A nanobody against a betaproteobacterial ribosomal subunit interface protein

The starting design is a nanobody modelled against two helical stretches of a ribosomal subunit interface protein from Betaproteobacteria, possibly a single domain of it.

Target sequence: MKIDIRSQGITVSDDLREHIERCVNFGLDWAEHDVDRIVVSLSDINGPRGGNDKRCHLRIPLSRMRDVVIEEVACDLQAAIAHAVDRAAGSLERSLSRQREFGPTPVFSAEE

Starting nanobody: EVQLVESGGGLVQAGGSLRLSCVASGIDLSRYSNAWYRQPPGNERDWVATIGRGYISYADSVKGRFTVSRDNAKNTLYLQMNSLEPEDTATYYCWDAYKDIWGQGTLVTVSS

The two are predicted to dock like this:
């Protein structure tokens, strides 16, 4: 699967990029056949203030069901990423389990 | 210092059982996703099972035979392996999403 990393107010060094990619890949490796791309957006919402100021927005585009969208805020970036991955994995597991029981939700149907 | 230590590996006959343990120090396993991976001789590391907050997922090859669990009081991740097959022979590793770290691995050998 491909990982698209975006940031605002945070410098993403090569080492940080590799860490994010490993965390996401190993956390979601179990779903590699169902997920083509993951978008990770990082920001520092409080600047120098500190505290719970690191934001991770994780979106998993899916072709046959609603995208998984998770937003976590934590005191450090590793925690925000790890929490986002944990919640995304749980949401994705539930969605894929539903798909196996009932089949894919039609995405071309016009319904509300 | 953050550390994961696997144990419980060994030689077992096909059809037998083993329970692997992964003891963590310096991090709280209960807050994040944890996983078991295995690396068969001469092959890449393969996903086995993942446990997070409110979900558990298994590779198809181990469903019904393996059970992952956590003991939060002991900060320990477990893998109960039943009905072992020679194809389960591998070095088994535990992984934590927060620090993106692995243990040293524990070798499981299943003889026919």
């Amino acid at each position: 699967m491909k990982i698209d990393i975006r940031s605002q107010g945070i410098t993403v060094s090569d080492d940080l990029r590799e860490h994010i990619e490993r965390c996401v890949n190993f956390g979601l490796d179990w779903a590699e056949h169902d997920v083509d791309r993951i978008v990770v957006s990082l920001s520092d919402i409080n600047g120098p203030r500190g505290g719970n100021d690191k934001r991770c927005h994780l979106r998993i585009p899916l072709s046959r069901m609603r995208d998984v969208v998770i937003e976590e805020v934590a005191c450090d970036l590793q925690a925000a990423i790890a929490h986002a991955v944990d919640r995304a994995a749980g949401s994705l597991e539930r969605s894929l389990s539903r798909q196996r029981e009932f089949g894919p939700t039609p995405v071309f149907s016009a319904e509300e | 210092e953050v550390q994961l230590v696997e144990s419980g590996g060994g030689l077992v006959q096909a059809g037998g059982s083993l329970r692997l343990s992964c003891v963590a120090s310096g991090i709280d396993l209960s807050r994040y996703s944890n996983a078991w991976y295995r690396q068969p001789p001469g092959n890449e590391r393969d996903w086995v099972a993942t446990i997070g907050r409110g979900y558990i997922s298994y590779a198809d090859s181990v469903k019904g035979r393996f059970t992952v669990s956590r003991d939060n009081a002991k900060n320990t991740l477990y893998l109960q392996m039943n009905s072992l097959e020679p194809e389960d022979t591998a070095t088994y590793y535990c992984w934590d999403a927060y620090k993106d770290i692995w243990g040293q691995g524990t070798l499981v050998t299943v003889s026919s």

Residues are numbered sequentially along each chain, not by an antibody scheme. The structures are predictions, and every change in binding is computed from them rather than measured.

At one helix and the loop after it, the nanobody's Trp95 covers target Cys23, Phe26 and Gly27, and its Asp100 forms a salt bridge with target Arg22. The framework contributes too: Tyr37 and Trp102 flank target Phe26, Tyr37 hydrogen bonds to that residue's backbone and to target Asp29, and Trp47 rests against target Trp30. Along the other helix lie the nanobody's Tyr98, Tyr32 and Tyr55, while its Ser33 and the backbone of its Arg53 hydrogen bond to target Asp86.

All mutations are in the nanobody. Each step is compared with the working design, the best so far, and its mutations are kept only if predicted binding improves.

Step 1, Ala97Ser/Asp100Glu, sharply reduces predicted binding. In CDR3, Ala97 only grazes target Cys23 and Ala82, while Asp100 pairs with target Arg22. The variant cannot be placed reliably on the target, and the old contacts do not explain why two such mild changes cost so much.

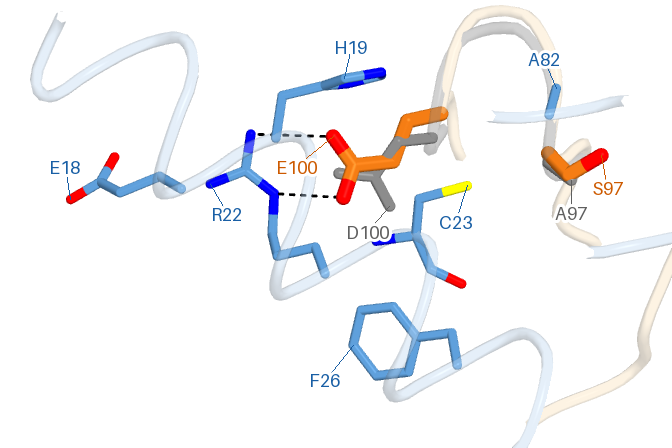
Asp100Glu and Ala97Ser near target Arg22, Cys23 and Ala82, with old side chains gray, new ones orange and target residues blue. In every panel, a dashed line is a polar contact in that particular model; some don't hold up in repeat predictions, and the text doesn't count them.

With Ser33Lys/Ile56Lys/Lys99Leu in step 2, computed binding goes far down and no clear binding mode remains. Ile56 and Lys99 make only marginal contacts, but Ser33 in CDR1 hydrogen bonds to target Asp86. Lysine could complement that acid, yet may be too long for a site where serine already reaches it.

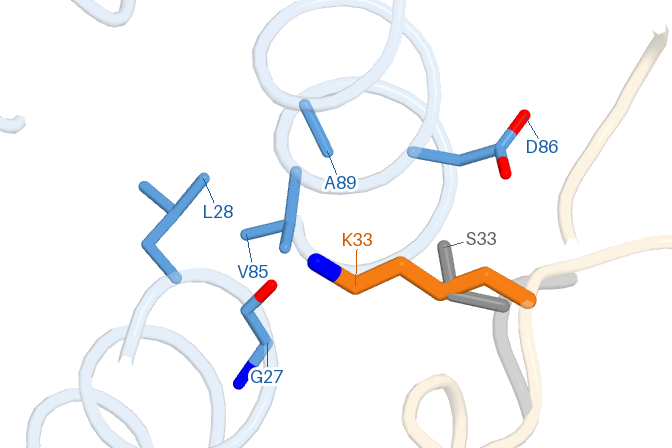
Ser33Lys overlaid on the working design's pose, near target Val85, Asp86 and Ala89.

Step 3, Tyr32Leu/Tyr55Arg, is expected to be a much weaker binder. Tyr32 lies against target Ala82 and His83, and Tyr55 in CDR2 against target Asp86, Ala89 and Gly90. Alanine and glycine leave a shallow helix surface that suits a flat ring, so losing both rings may be why the variant finds no settled position.

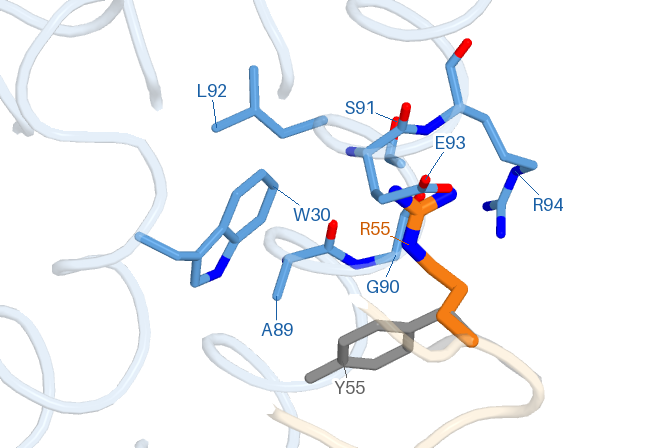
Tyr55Arg overlaid on the working design's pose, near target Ala89, Gly90 and Glu93.

Predicted binding is also greatly reduced in step 4, Tyr32Gln/Ser33Gly/Ala97Val, whose placement is uncertain. These mutations remove the ring beside target His83 and the hydroxyl that bonds to target Asp86, and add a branched side chain near target Cys23 and Ala82. Any of the three could be responsible.

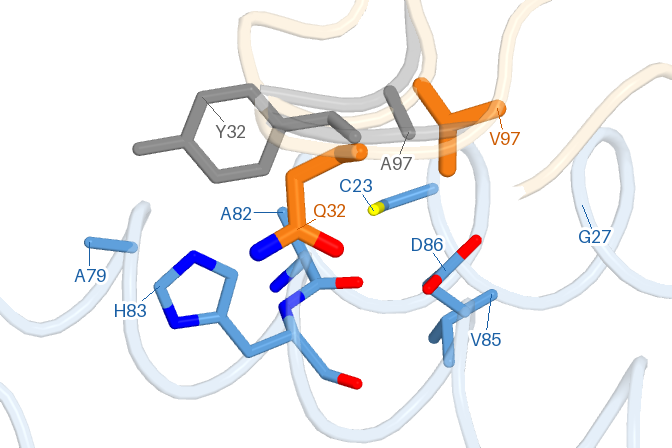
Tyr32Gln and Ala97Val overlaid on the working design's pose, near target Cys23, Ala82 and His83.

Step 5 makes Arg31Ala/Tyr55His/Tyr98Phe, and computed binding drops steeply, leaving no dependable model of the complex. Arg31 merely brushes target His83. Tyr98 in CDR3, however, covers target Gln78, Ala79 and Ala82 and hydrogen bonds to target Asp76, a bond phenylalanine's side chain cannot make. Histidine also offers a smaller ring at 55.

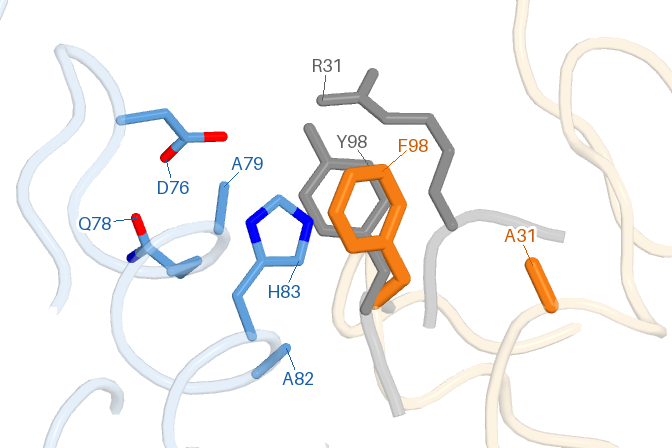
Tyr98Phe and Arg31Ala near target Asp76, Gln78, Ala79 and His83.

Step 6, Ser57Asn/Ala97Ser, is expected to be a stronger binder and becomes the working design. Ser57 in CDR2 has only glancing contact with target Trp30 and Glu93, whereas the longer asparagine settles against Trp30. Ser97 keeps alanine's faint contacts. The added packing is a plausible source of the gain, though not an isolated one, and Ala97Ser is evidently acceptable in different company from step 1.

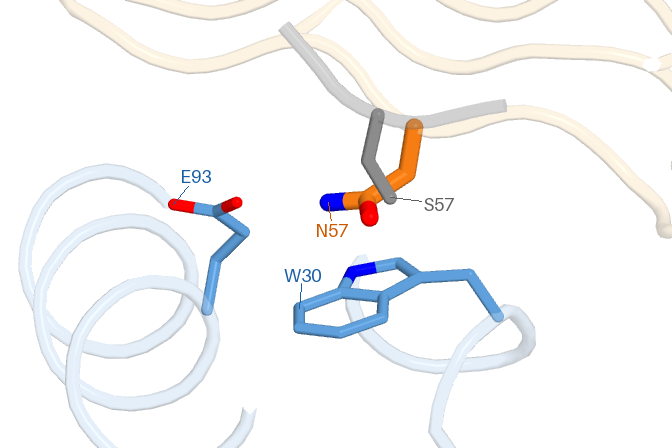
Ser57Asn beside target Trp30 and Glu93.

In step 7, Arg31Leu/Gly52Arg/Arg53Asn, predicted binding falls a long way and the nanobody has no well-defined position. Gly52 sits just within reach of target Asp86, next to the backbone hydrogen bond from Arg53. A side chain at 52 may crowd that approach or reshape CDR2, although the other two mutations could contribute.

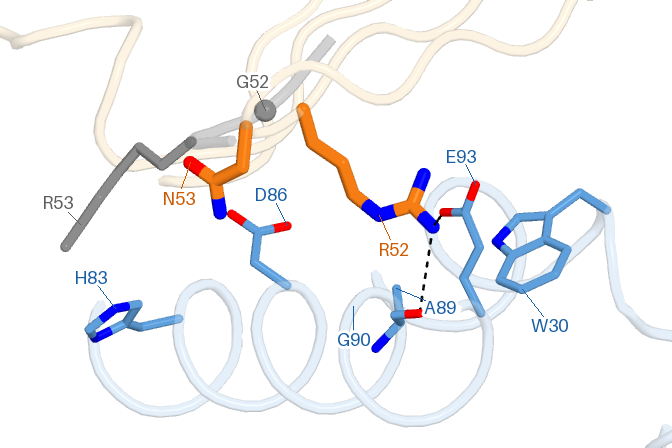
Gly52Arg and Arg53Asn near target His83, Asp86 and Ala89.

Step 8, Arg31Asp/Tyr98Lys/Asp100Gly, gives much lower computed binding and an unresolved complex. Asp100 now touches target His19 as well as pairing with Arg22, and glycine can do neither. Lysine at 98 might be drawn to target Asp76, but lacks the ring that covers Gln78 and Ala79. CDR3 probably loses its hold on both helices.

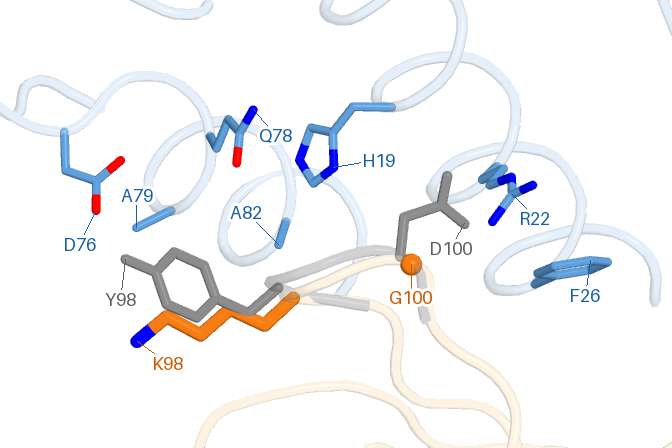
Tyr98Lys and Asp100Gly near target His19, Arg22, Asp76 and Gln78.

A far weaker binder is expected from step 9, Trp95Phe/Ser97Lys, which cannot be positioned with confidence. Trp95 spans target Cys23, Phe26 and Gly27, where the glycine leaves room for a broad indole. Phenylalanine would fill less of that space, and lysine brings bulk and charge to the neighbouring, mostly nonpolar patch.

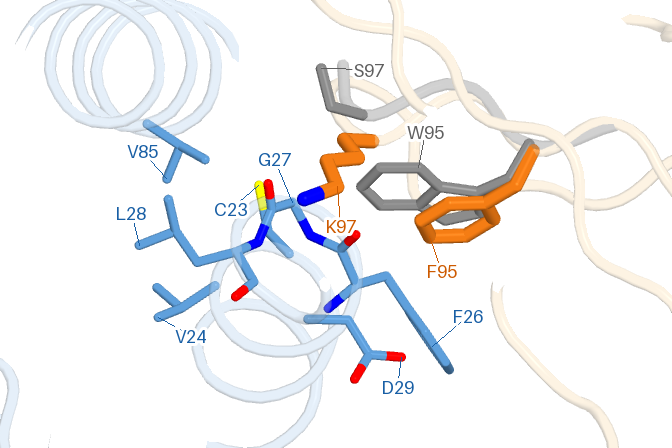
Ser97Lys and Trp95Phe overlaid on the working design's pose, near target Cys23, Phe26 and Gly27.

Step 10, Ser33Asn/Tyr55Lys/Ser97Asn, reduces predicted binding severely, with no reliable placement. In this working design both Ser33 and Tyr55 hydrogen bond to target Asp86. The replacements can also donate hydrogen bonds, but with different reach, and lysine has no flat face for target Ala89 and Gly90. Shape may matter as much as polarity here.

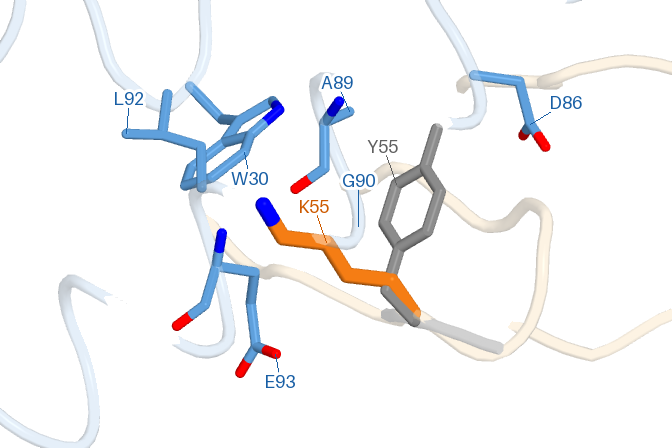
Tyr55Lys overlaid on the working design's pose, near target Asp86, Ala89 and Gly90.

Computed binding goes down heavily in step 11, Gly52Ser/Tyr55Asp/Tyr98Phe, and the binding mode is again unclear. Aspartate at 55 removes the ring and would put a negative charge near target Asp86. The variant also gives up Tyr98's hydroxyl at target Asp76 and adds a side chain at 52, so it has several possible liabilities.

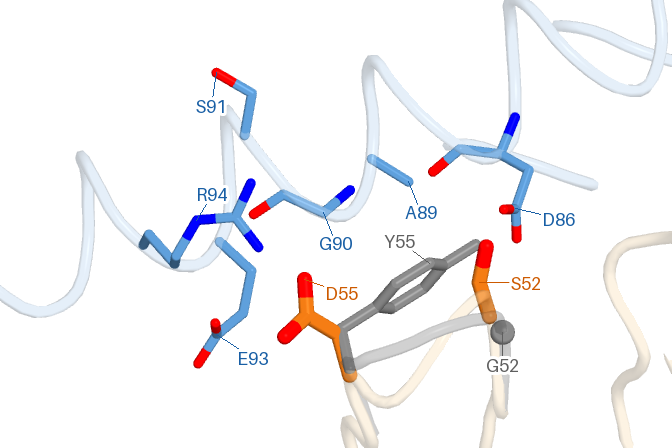
Tyr55Asp and Gly52Ser overlaid on the working design's pose, near target Asp86, Gly90 and Glu93.

Step 12, Tyr32Gln/Gly54Ser/Trp95Gln, is expected to bind far more weakly and yields no convincing complex. Gly54 has no lasting contact with the target. The likelier cause is that flexible, polar glutamines replace two aromatic residues, one against target Ala82 and His83 and the other against Cys23, Phe26 and Gly27.

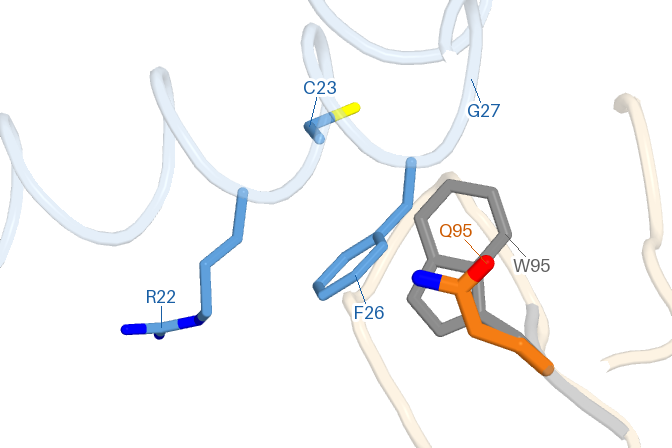
Trp95Gln overlaid on the working design's pose, near target Cys23, Phe26 and Gly27.

With Leu29Ile/Gly54Leu/Asp100Glu in step 13, predicted binding is improved, and all three are carried forward. Glu100 keeps the salt bridge with target Arg22 and, one methylene longer, lies against Cys23 in place of His19. Leu54 just reaches target Arg94, while position 29 stays out of contact. Elsewhere, the nanobody's Arg53 gains packing against target Asp86 and its Tyr55 loses the hydrogen bond to it. No single mutation can be credited. Both mutations of step 1 are now in the working design, so their effect appears to depend on the surrounding sequence.

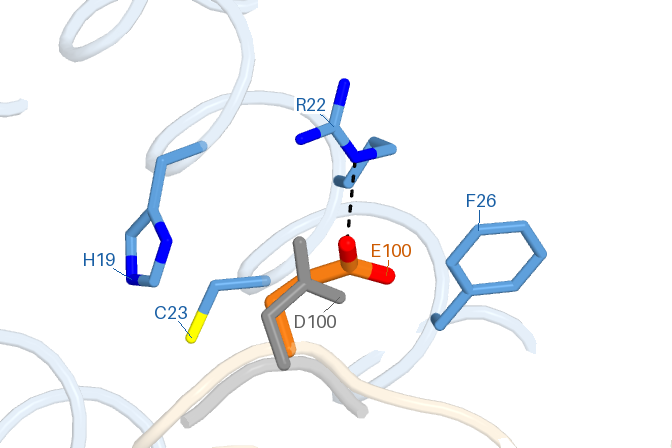
Asp100Glu beside target His19, Arg22, Cys23 and Phe26.

Step 14, Arg31Asp/Tyr98Arg, sends computed binding far down, with no trustworthy placement. Tyr98 hydrogen bonds to target Asp76 and lies across it, Gln78, Ala79 and Ala82. Arginine could pair with the acid but probably fits the shallow surface less well. Arg31Asp accompanies this loss as it did in step 8, so its share is unknown.

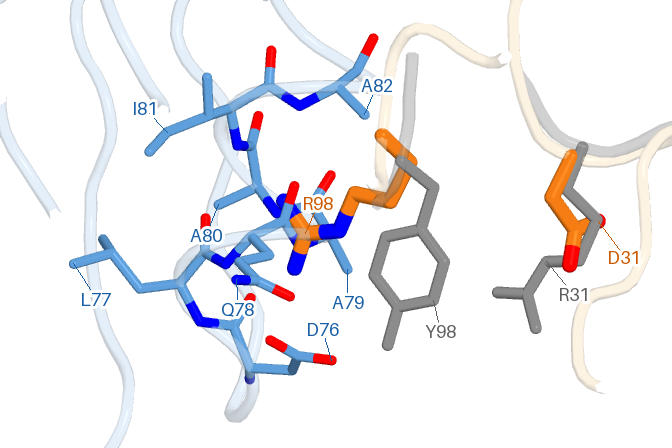
Tyr98Arg and Arg31Asp overlaid on the working design's pose, near target Asp76, Gln78 and Ala79.

Predicted binding is greatly reduced by Tyr55His/Ile56Tyr/Tyr98Trp in step 15, and the model cannot settle the complex. Ile56 only skims target Glu93. Both tyrosine sites stay aromatic, but the ring over target Ala89 and Gly90 shrinks, while the one near target Asp76 grows and loses its hydroxyl. Aromatic character alone may not be enough.

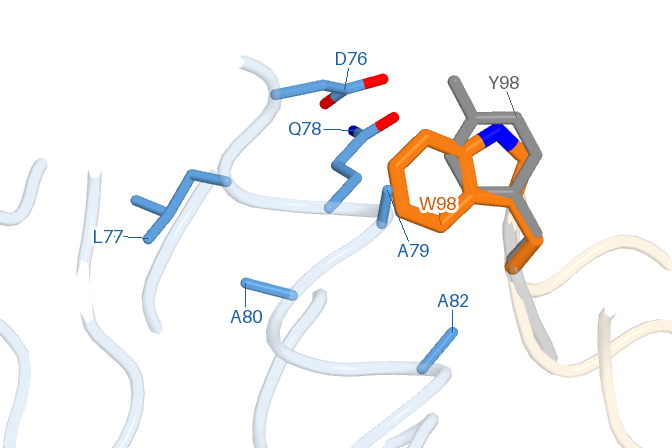
Tyr98Trp overlaid on the working design's pose, near target Asp76, Gln78, Ala79 and Ala82.

Step 16, Ser33His/Tyr55Met/Lys99Tyr, is expected to be a much weaker binder, with no definite binding mode. Lys99 by now hydrogen bonds to target Gln78, so this variant disturbs that bond together with Ser33's bond to target Asp86. Methionine at 55 is hydrophobic but probably too narrow and flexible to stand in for the ring.

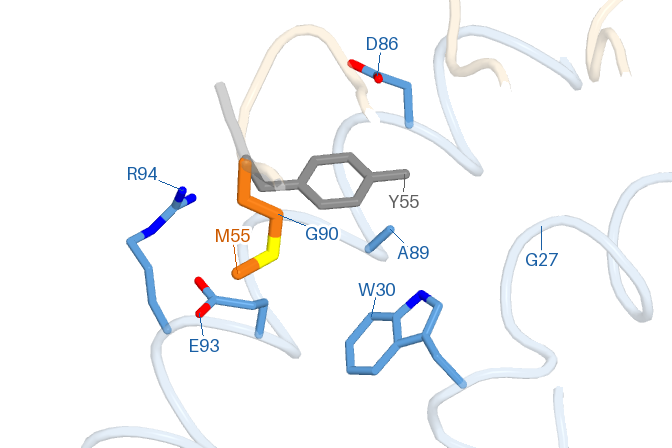
Tyr55Met overlaid on the working design's pose, near target Asp86, Ala89 and Gly90.

Computed binding goes up in step 17, Arg31Asn/Thr50Val/Tyr58Phe, which becomes the working design. Thr50 in CDR2 hardly meets target Trp30, whereas valine, similar in shape with a methyl for the hydroxyl, rests against it. That nonpolar contact may account for the gain, though it is not tested alone. Asn31 remains at the fringe of target His83, position 58 makes no lasting contact, and the nanobody's Glu100 now also reaches target His19.

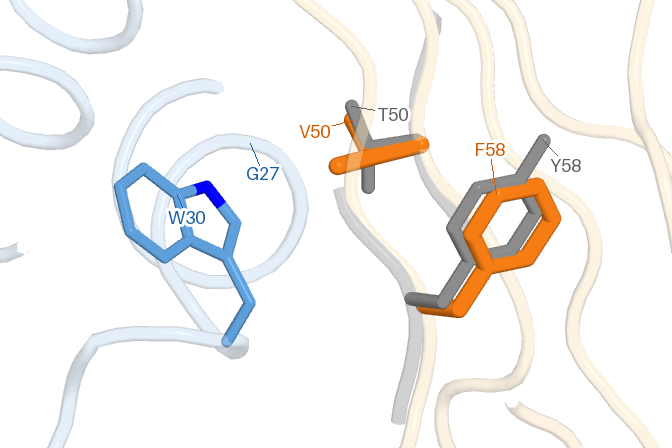
Thr50Val and Tyr58Phe, with target Gly27 and Trp30.

Step 18, Tyr32His/Tyr55Asn, lowers predicted binding by a wide margin and leaves the placement in doubt. Tyr32 covers target Ala79, Ala82 and His83, and Tyr55 covers Asp86, Ala89 and Gly90. Smaller, more polar side chains would probably leave both stretches of the helix poorly covered.

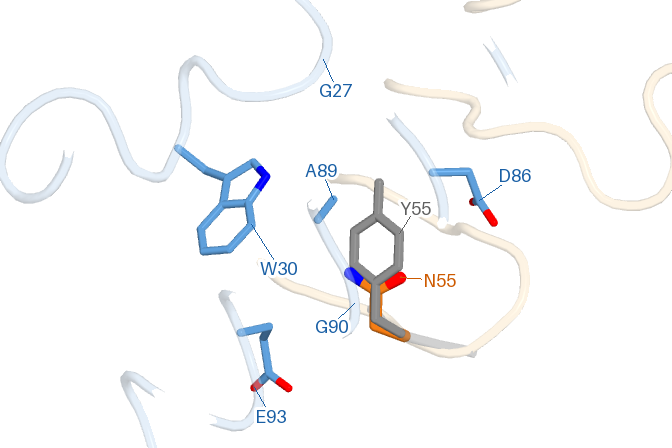
Tyr55Asn overlaid on the working design's pose, near target Asp86, Ala89 and Gly90.

The best design overall comes from step 17 and carries Leu29Ile/Arg31Asn/Thr50Val/Gly54Leu/Ser57Asn/Tyr58Phe/Ala97Ser/Asp100Glu. It is expected to be a far stronger binder than the start, and its interface is modelled with confidence. The nanobody's Arg53 also hydrogen bonds to target His83 there, while Asn57 is no longer among the main contacts.

Final nanobody: EVQLVESGGGLVQAGGSLRLSCVASGIDISNYSNAWYRQPPGNERDWVAVIGRLYINFADSVKGRFTVSRDNAKNTLYLQMNSLEPEDTATYYCWDSYKEIWGQGTLVTVSS

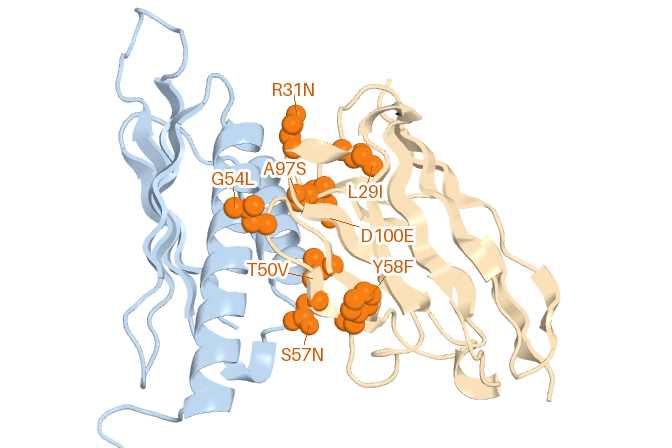
The final complex, with the target pale blue, the nanobody pale orange and side chains that differ from the start as orange spheres.

The predictions favor a binder that lays aromatic rings over this target's small helical residues: Trp95 at target Cys23, Phe26 and Gly27, Tyr32 at target Ala79, Ala82 and His83, Tyr55 at target Ala89 and Gly90, and Tyr98 at target Gln78 and Ala79, with its hydroxyl on Asp76. They also favor a small hydrogen bond donor, Ser33, at target Asp86 and an acid at binder position 100 for target Arg22. Every variant that replaces Tyr32, Ser33, Tyr55, Trp95 or Tyr98 has much lower predicted binding, though always alongside other mutations. Framework Tyr37, Trp47 and Trp102 hold the region from target Phe26 to Trp30 and remain untested.

The computed gains come with modest changes around that core, twice with added contact to target Trp30, where the nonpolar Val50 fits well. On this evidence, avoid trading the rings for charged or flexible side chains, adding a side chain at binder Gly52, or going larger than serine at binder positions 33 and 97.